# Designing a nanobody against the toxin RelE

Our starting design was a 115-residue nanobody set against a helix-and-strand surface of RelE, a bacterial addiction module toxin.

The target sequence: MYELRYSNQFKRQYKKLRCSGRKRIVNELSAVVSLLAKGAVLPDKYHNHKLTGDLKNCWECHIAPDWLLFYKIYGDIVVLELVAMGSHGNLFK

The starting nanobody: EVQLVESGGGLVQTGDSLRLSCAASGSVTDIDEMAWFRQAPGKQRELVARVNFRGSTEYADFAKVRFTISRDTAKQTVYLQMSSLRPEDTAVYYCAVVYFGAKYWGQGTQVTVSS

Computed backbone of the complex, before any changes:
């Protein structure tokens, strides 16, 4: 079991997504977040993979073609970041 | 982290009313959805009612007439008003919330309805 933490960008993007009327994508995000909290293996359709380079211990998965979820694991805490395709910014700020 | 505290359960007689309440602890805001589920012994947990961030509600068929869900946004508290209780309403009632996509559960409160 993991404790979830949400970046400020995650909160902003989630509110946009929630208000967009794209209910299927909100449901997919909720399913992935629930599995991460349990420490469960994500289904293949989310294309979960560990990032390389400067983003140590960071993972990426695809909620939808236009929405990515990034997360970092620190002990029993998972920090979540949500990115809409075409948006720019530093992860986990 | 969201922690949920249910209260209001107990032993009542057929025809009685009960009001369940559930408060989300911590300084949480922007809760997407608050809901009540129930689980009778040997049965699967089932939805009773939910209310989303826009105030829209959904009820299970068995609850549509006799139960009312409401929320107090200032207290981040959800209520379930149960009327005309029947023995088949006997179950553990669980509060659940959706907060930024994650679902959080309370420990449950027992409701027992005697004949």
């Amino acid at each position: 079991m993991y404790e979830l933490r949400y970046s400020n960008q995650f909160k902003r993007q989630y509110k946009k997504l929630r208000c967009s009327g794209r209910k299927r994508i909100v449901n997919e995000l909720s399913a992935v977040v629930s599995l991460l909290a349990k420490g469960a293996v994500l289904p293949d359709k989310y294309h979960n993979h560990k990032l390389t380079g400067d983003l140590k211990n960071c993972w990426e998965c695809h909620i939808a073609p236009d929405w990515l979820l990034f997360y970092k694991i620190y002990g029993d805490i998972v920090v979540l970041e949500l990115v809409a395709m075409g948006s720019h910014g530093n992860l986990f700020k | 982290e969201v922690q949920l505290v249910e209260s209001g359960g107990g032993l009542v007689q057929t025809g009685d009313s009960l009001r369940l309440s559930c408060a989300a602890s911590g300084s949480v805001t922007d809760i997407d959805e608050m809901a009540w589920f129930r689980q009778a012994p040997g049965k699967q947990r089932e939805l009773v009612a939910r209310v989303n961030f826009r105030g829209s509600t959904e009820y299970a068929d068995f609850a549509k007439v006799r139960f009312t869900i409401s929320r107090d946004t200032a207290k981040q508290t959800v209520y379930l008003q149960m009327s005309s209780l029947r023995p088949e309403d006997t179950a553990v009632y669980y509060c659940a919330v959706v907060y930024f996509g994650a679902k959080y559960w309370g420990q449950g409160t027992q409701v027992t309805v005697s004949s």

We number each chain sequentially, without an antibody scheme. In the binder's CDR3 loop, Phe100 lay against the target's Tyr6, Phe10, Lys11 and Tyr14, while Tyr99 and Tyr104 met target Tyr6. From CDR1, Asp30 and Asp32 formed salt bridges with target Lys15 and Arg18, respectively, and Phe53 of CDR2 rested on that arginine. Every structure, gain, loss and neutral effect here was computed rather than measured.

1. Taken on its own, mutating phenylalanine 100 to histidine was predicted to disfavor binding strongly. The phenyl ring had lain among the target's aromatic residues, and with histidine the nanobody could not be placed reliably. A more polar ring may have suited that greasy surface poorly. We kept the start as our working design.

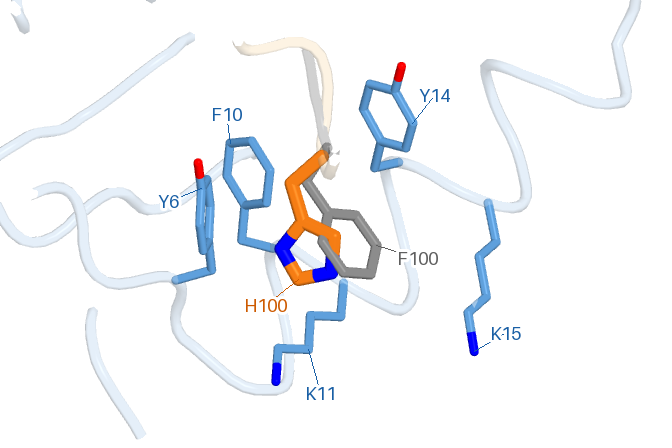
Phenylalanine 100 (gray) to histidine (orange), overlaid on the earlier pose, with target Tyr6, Phe10, Lys11 and Tyr14 in blue. Each close-up shows one of several predicted models, with close polar atoms joined by dashes; the text counts only contacts that most of the models share.

2. When we introduced tyrosine 104 to glutamate, predicted binding declined sharply. The tyrosine had hydrogen-bonded to target Tyr6, and this candidate had no dependable pose. The added negative charge may have been unwelcome near a target strand that carries Glu3, though no contact confirmed that. Tyr104 stayed.

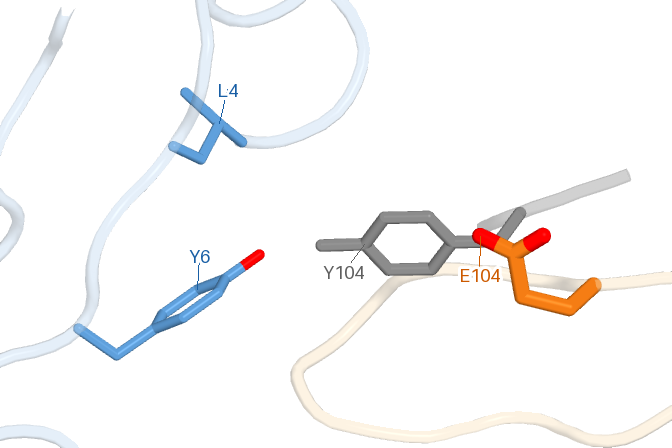
Tyrosine 104 to glutamate, beside target Leu4 and Tyr6.

3. The calculation placed phenylalanine 100 to valine far above the working design. Valine gave up target Tyr6 and Lys11, kept Phe10 and Tyr14, and reached Leu29 and Val33. Around it, binder Ser27 gained a backbone hydrogen bond to target Lys11, and binder Val28 and Tyr99 settled against target Tyr6 and Tyr14, respectively, although binder Gly101 lost its backbone bond to Tyr14. A compact, branched side chain probably fitted this hydrophobic patch better and let the neighboring residues close in. We carried Val100 forward.

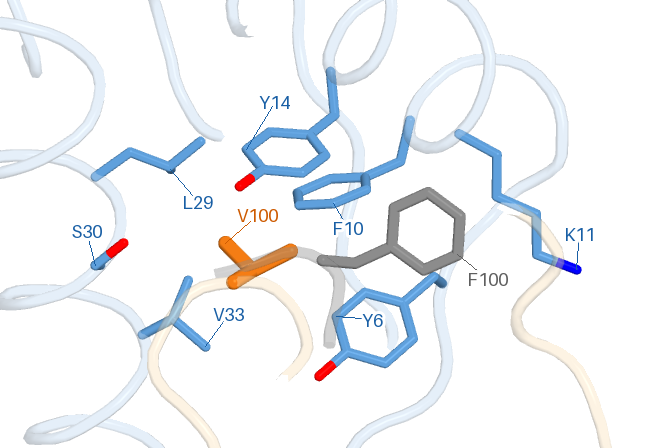
Phenylalanine 100 to valine, among target Tyr6, Phe10, Tyr14, Leu29 and Val33.

4. With glycine 101 changed to glutamine, the nanobody was expected to bind more loosely. Glycine had only grazed target Ser30 and Ser34, and glutamine packed against both. But binder Val100 lost target Leu29, and binder Val28 lost target Tyr6, suggesting that the extra bulk displaced more useful packing. We kept glycine.

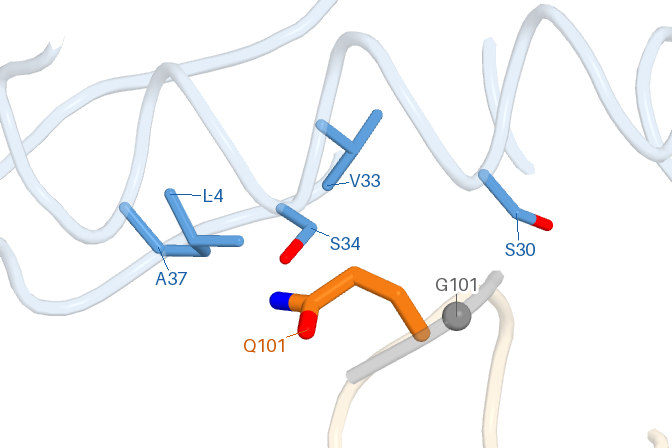
Glycine 101 to glutamine, near target Ser30, Val33 and Ser34.

5. Arginine 54 to aspartate, together with tyrosine 99 to tryptophan, sent predicted binding far down. Tryptophan added target Phe10 and Lys11 to the tyrosine's partners, Tyr6 and Tyr14, while aspartate lost the arginine's faint contact with target Arg18 and Cys19. Binder Asp30 also lost its salt bridge to target Lys15 and its backbone bond to Arg18, and binder Val28 left target Tyr6. We could not divide the blame, and neither mutation was kept.

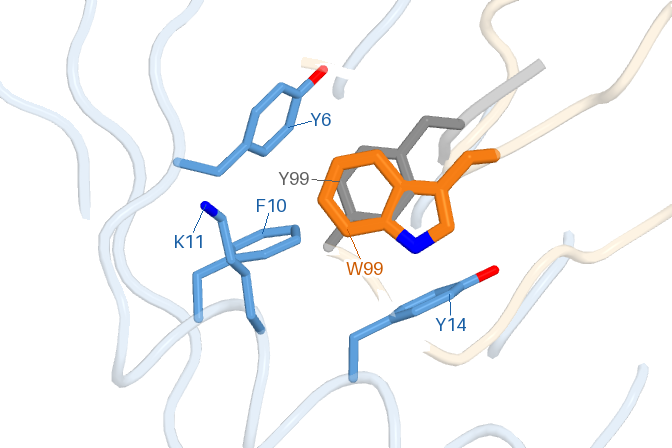
Tyrosine 99 to tryptophan, with target Tyr6, Phe10, Lys11 and Tyr14.

6. Valine 100 to leucine was computed to be strongly affinity-lowering. Leucine lost target Phe10, Leu29 and Val33 and lay against Tyr6, Lys11 and Tyr14, much as phenylalanine had. Binder Gly101 gained backbone hydrogen bonds, but binder Ser27, Val28 and Tyr99 all lost contacts. Hydrophobicity alone seemed insufficient, and valine's shorter shape probably mattered. Val100 stayed.

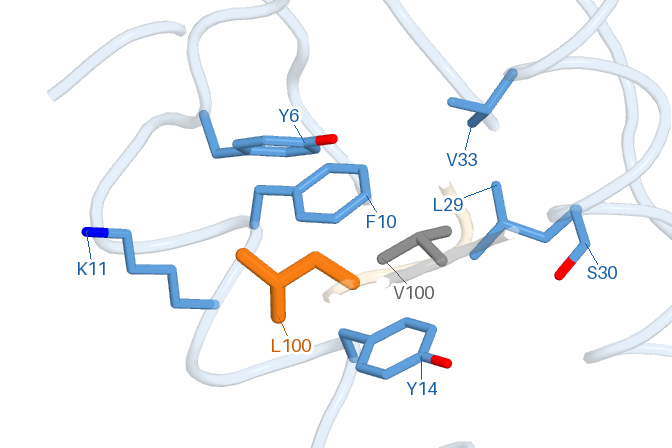
Valine 100 to leucine, among target Tyr6, Phe10, Tyr14, Leu29 and Val33.

7. Taken together, threonine 29 to serine and tyrosine 99 to tryptophan were predicted to disfavor binding. Serine, like threonine, merely brushed target Lys11. Tryptophan held target Tyr6 but traded Tyr14 for Lys11, and binder Val28 again lost Tyr6. That repeated loss suggested crowding by the larger ring, although neither candidate tested tryptophan alone. We dropped both mutations.

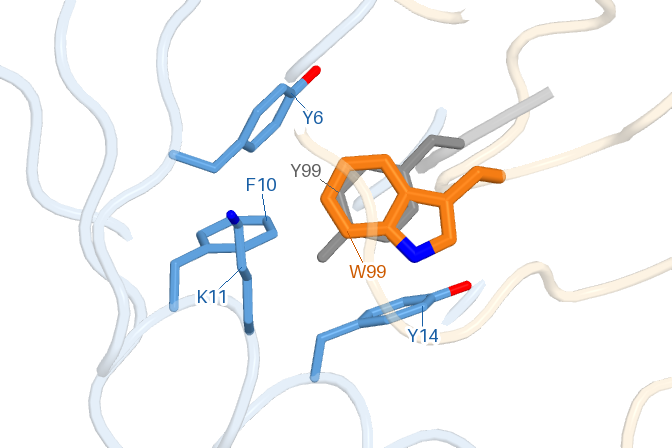
Tyrosine 99 to tryptophan, beside target Tyr6, Phe10, Lys11 and Tyr14.

8. When alanine 102 to isoleucine entered the working design, modelled binding improved. Alanine had scarcely reached target Leu4 and Tyr6, whereas isoleucine packed against Leu4, Val33 and Ser34. The larger aliphatic side chain plausibly extended the hydrophobic contact that binder Val100 already made around target Val33. We carried Ile102 forward.

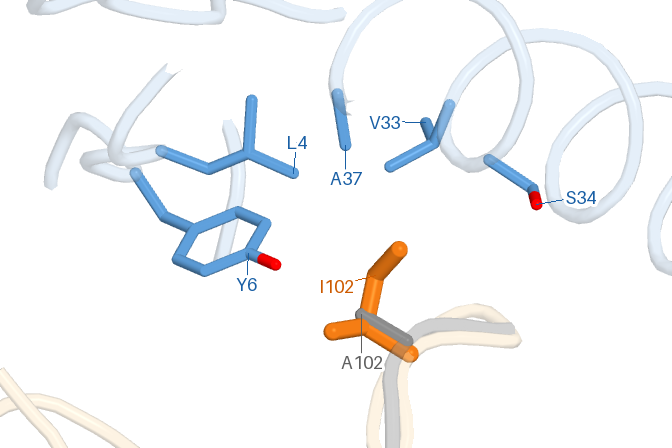
Alanine 102 to isoleucine, with target Leu4, Tyr6, Val33 and Ser34.

9. The calculation put aspartate 32 to isoleucine, combined with glycine 101 to histidine, far below the working design, and yielded no trustworthy pose. Aspartate had packed against and hydrogen-bonded to target Tyr14 while forming a salt bridge with Arg18. An isoleucine side chain cannot make those polar bonds, and histidine may have crowded target Ser30. Either could have been responsible, and we kept neither.

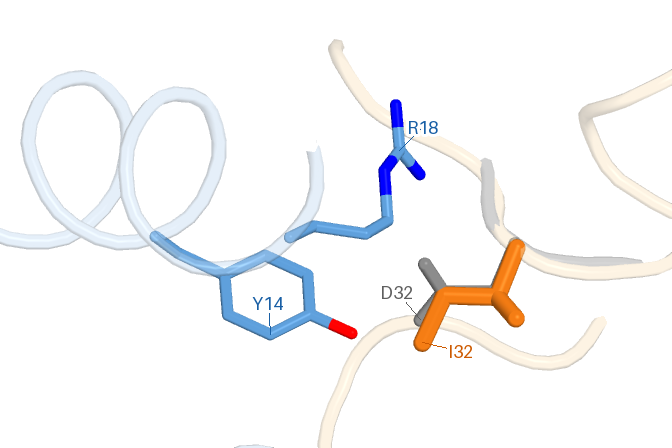
Aspartate 32 to isoleucine, overlaid on the earlier pose, with target Tyr14 and Arg18.

10. With isoleucine 31 to phenylalanine and tyrosine 104 to arginine, the nanobody was expected to bind more tightly. Position 31 still only skimmed target Arg18, and arginine lost the tyrosine's hydrogen bond to target Tyr6 without finding a stable partner. Meanwhile, binder Asp30 moved its salt bridge from target Lys15 to Arg18. These contacts did not clearly explain the gain, though they suggested that the bond to Tyr6 was dispensable. Both mutations went forward.

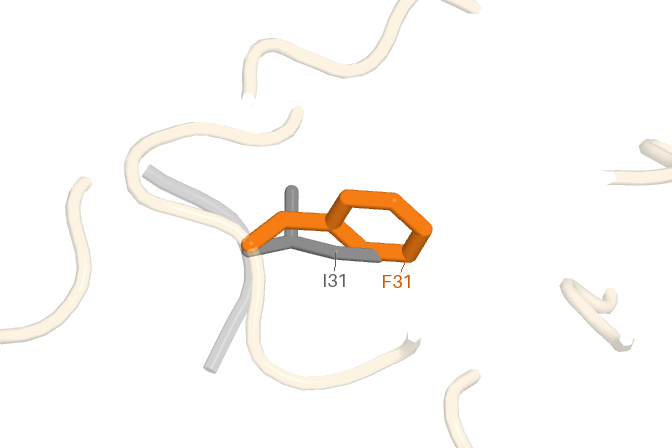
Isoleucine 31 to phenylalanine, with no target residue near enough to draw.

11. Valine 100 to phenylalanine with isoleucine 102 to alanine brought predicted binding steeply down. Phenylalanine returned to target Tyr6 and abandoned Leu29 and Val33, while alanine lost the packing against Leu4, Val33 and Ser34. This undid two separately favorable mutations, supporting the value of that hydrophobic patch. The working design stood.

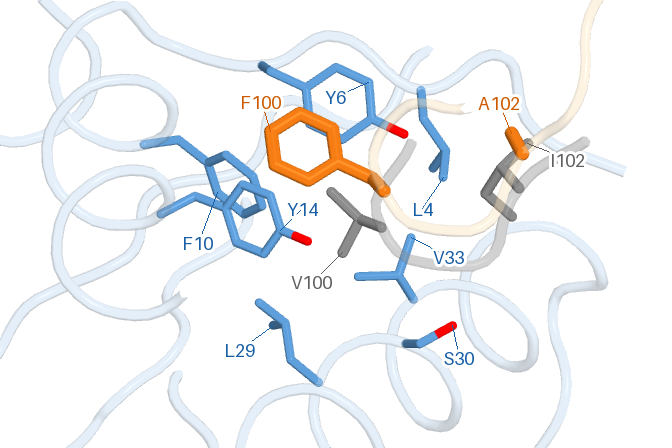
Valine 100 to phenylalanine and isoleucine 102 to alanine, with target Leu4, Tyr6, Phe10, Tyr14, Leu29 and Val33.

12. Arginine 54 to isoleucine was computed to lower affinity greatly. Arginine had hovered at the edge of target Arg18, Cys19 and Gly21. The nanobody now took a different pose, with isoleucine against target Phe10, Tyr14, Ser30 and Val33 and a backbone hydrogen bond to Tyr14. The new hydrophobic residue may have competed for the patch that CDR3 had occupied. We kept Arg54.

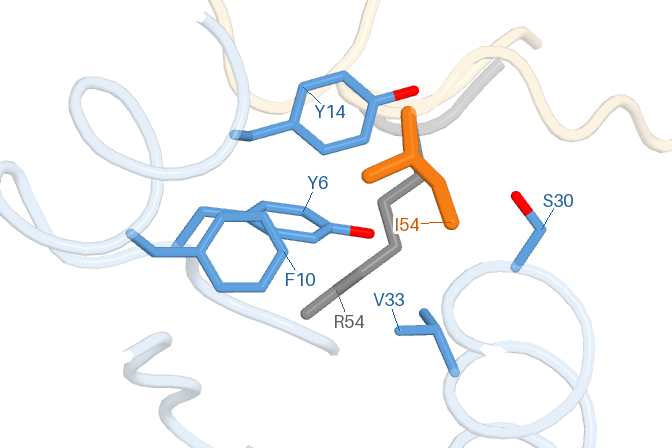
Arginine 54 to isoleucine, with the earlier binder overlaid on the new pose, near target Phe10, Tyr14, Ser30 and Val33.

13. As a pair, aspartate 30 to proline and phenylalanine 53 to leucine were predicted to disfavor binding heavily, and no reliable pose emerged. Both original residues had engaged target Arg18, aspartate through a salt bridge and a backbone hydrogen bond, and phenylalanine through packing. Proline removes the charge and constrains the backbone, while leucine lacks a flat ring, so either might have mattered. Neither was retained.

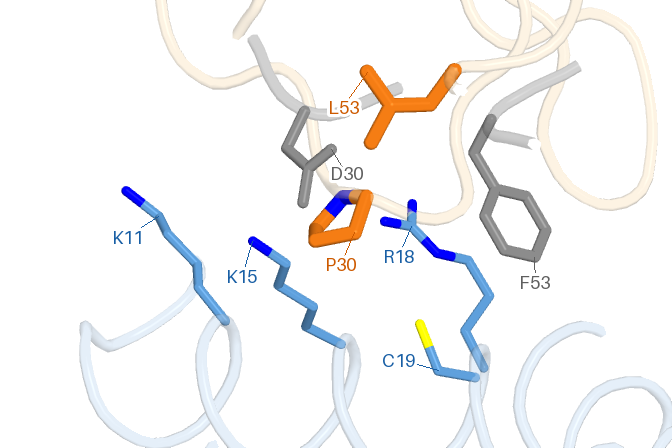
Aspartate 30 to proline and phenylalanine 53 to leucine, overlaid on the earlier pose, with target Lys11, Lys15, Arg18 and Cys19.

14. When we introduced phenylalanine 31 to histidine and phenylalanine 53 to tyrosine, modelled binding fell sharply. Binder Phe31 had grazed target Arg18 and Phe53 had rested on it. Both replacements were more polar rings, but with the placement uncertain, contacts could not explain so large a drop. Both phenylalanines stayed.

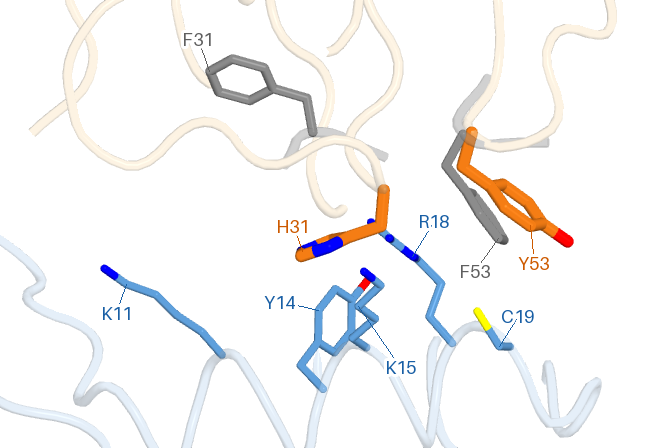
Phenylalanine 31 to histidine and phenylalanine 53 to tyrosine, overlaid on the earlier pose, with target Tyr14, Lys15, Arg18 and Cys19.

15. The calculation placed phenylalanine 53 to aspartate below the working design. Aspartate still packed against target Arg18 and even added a salt bridge. That arginine already paired with binder Asp30 and Asp32, however, so another carboxylate may have offered less than an aromatic face did. We kept Phe53.

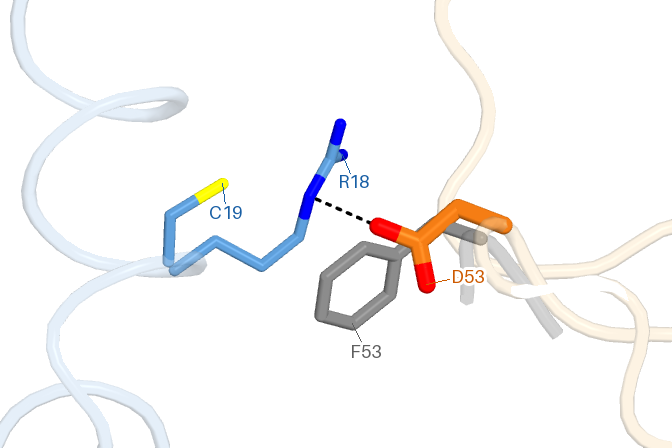
Phenylalanine 53 to aspartate, beside target Arg18 and Cys19.

16. With methionine 34 changed to serine, the nanobody was expected to bind about as before. Neither side chain made lasting contact with the target, which fitted the neutral result. The working design kept Met34.

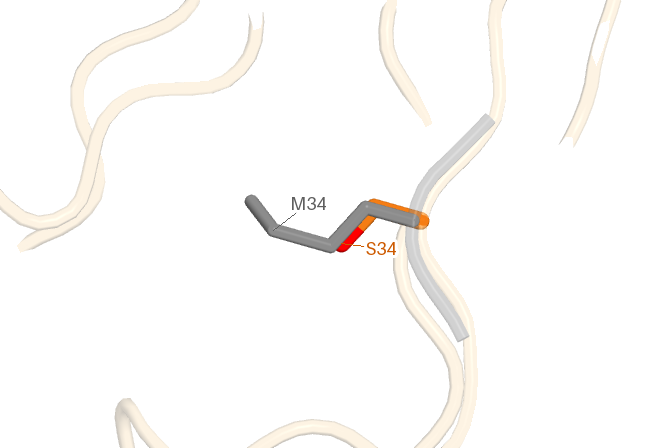
Methionine 34 to serine, with no target residue near enough to draw.

17. Phenylalanine 31 to tyrosine, together with aspartate 32 to tyrosine, took predicted binding far down and left the pose unresolved. Binder Phe31 had hardly met the target, whereas Asp32 had bonded to target Tyr14 and Arg18. Losing that small acid was a plausible cause, as in candidate 9, but it was never mutated alone. We kept neither mutation.

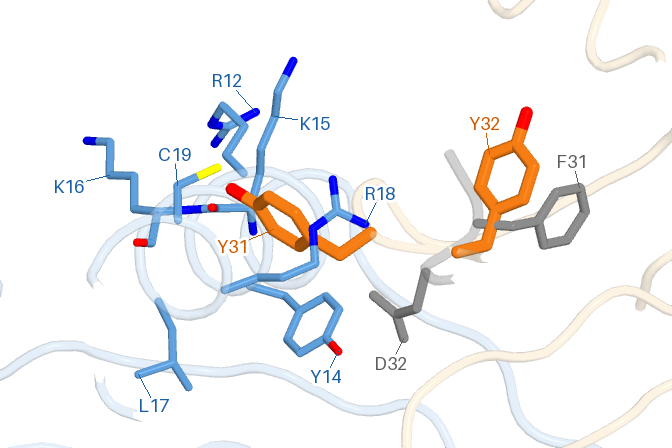
Phenylalanine 31 to tyrosine and aspartate 32 to tyrosine, overlaid on the earlier pose, with target Tyr14, Lys15 and Arg18.

The best design overall was candidate 10, which carried Phe31, Val100, Ile102 and Arg104. It was predicted to bind far better than the start, with a confidently modelled interface.

Its sequence: EVQLVESGGGLVQTGDSLRLSCAASGSVTDFDEMAWFRQAPGKQRELVARVNFRGSTEYADFAKVRFTISRDTAKQTVYLQMSSLRPEDTAVYYCAVVYVGIKRWGQGTQVTVSS

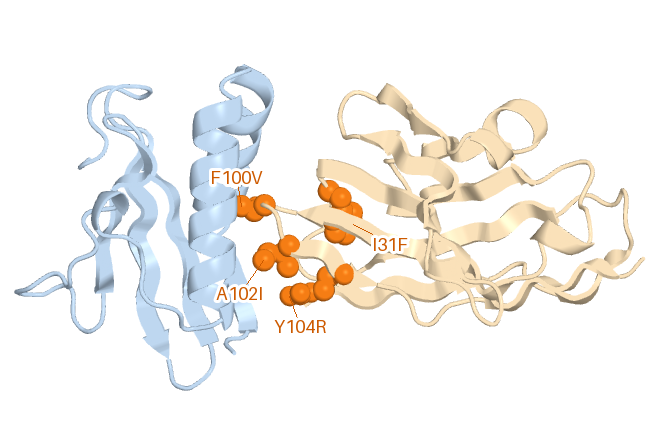
The whole final complex, with the target in pale blue, the binder in pale orange and the side chains that differ from the start as orange spheres.

So what did this target want from a binder? Above all, the predictions favored well-fitted aliphatic side chains in CDR3: a compact valine at 100 against target Phe10, Tyr14, Leu29 and Val33, and an isoleucine at 102 against target Leu4, Val33 and Ser34. They favored leaving glycine between them and tyrosine at 99 on the target's aromatic residues. Around target Arg18, the preferred arrangement was an aromatic Phe53 with acidic Asp30 and Asp32, although those acids were only replaced in paired mutations. Binder Phe31 and Arg104 helped as a pair, for unclear reasons.

The predictions argued against a ring or a longer side chain at binder position 100, added bulk at 101, an acid at 53 or 104, and isoleucine at 54, and both candidates with tryptophan at 99 fared worse. A new contact at the mutated position was often not enough, and the predictions tended to favor it when the surrounding packing held as well.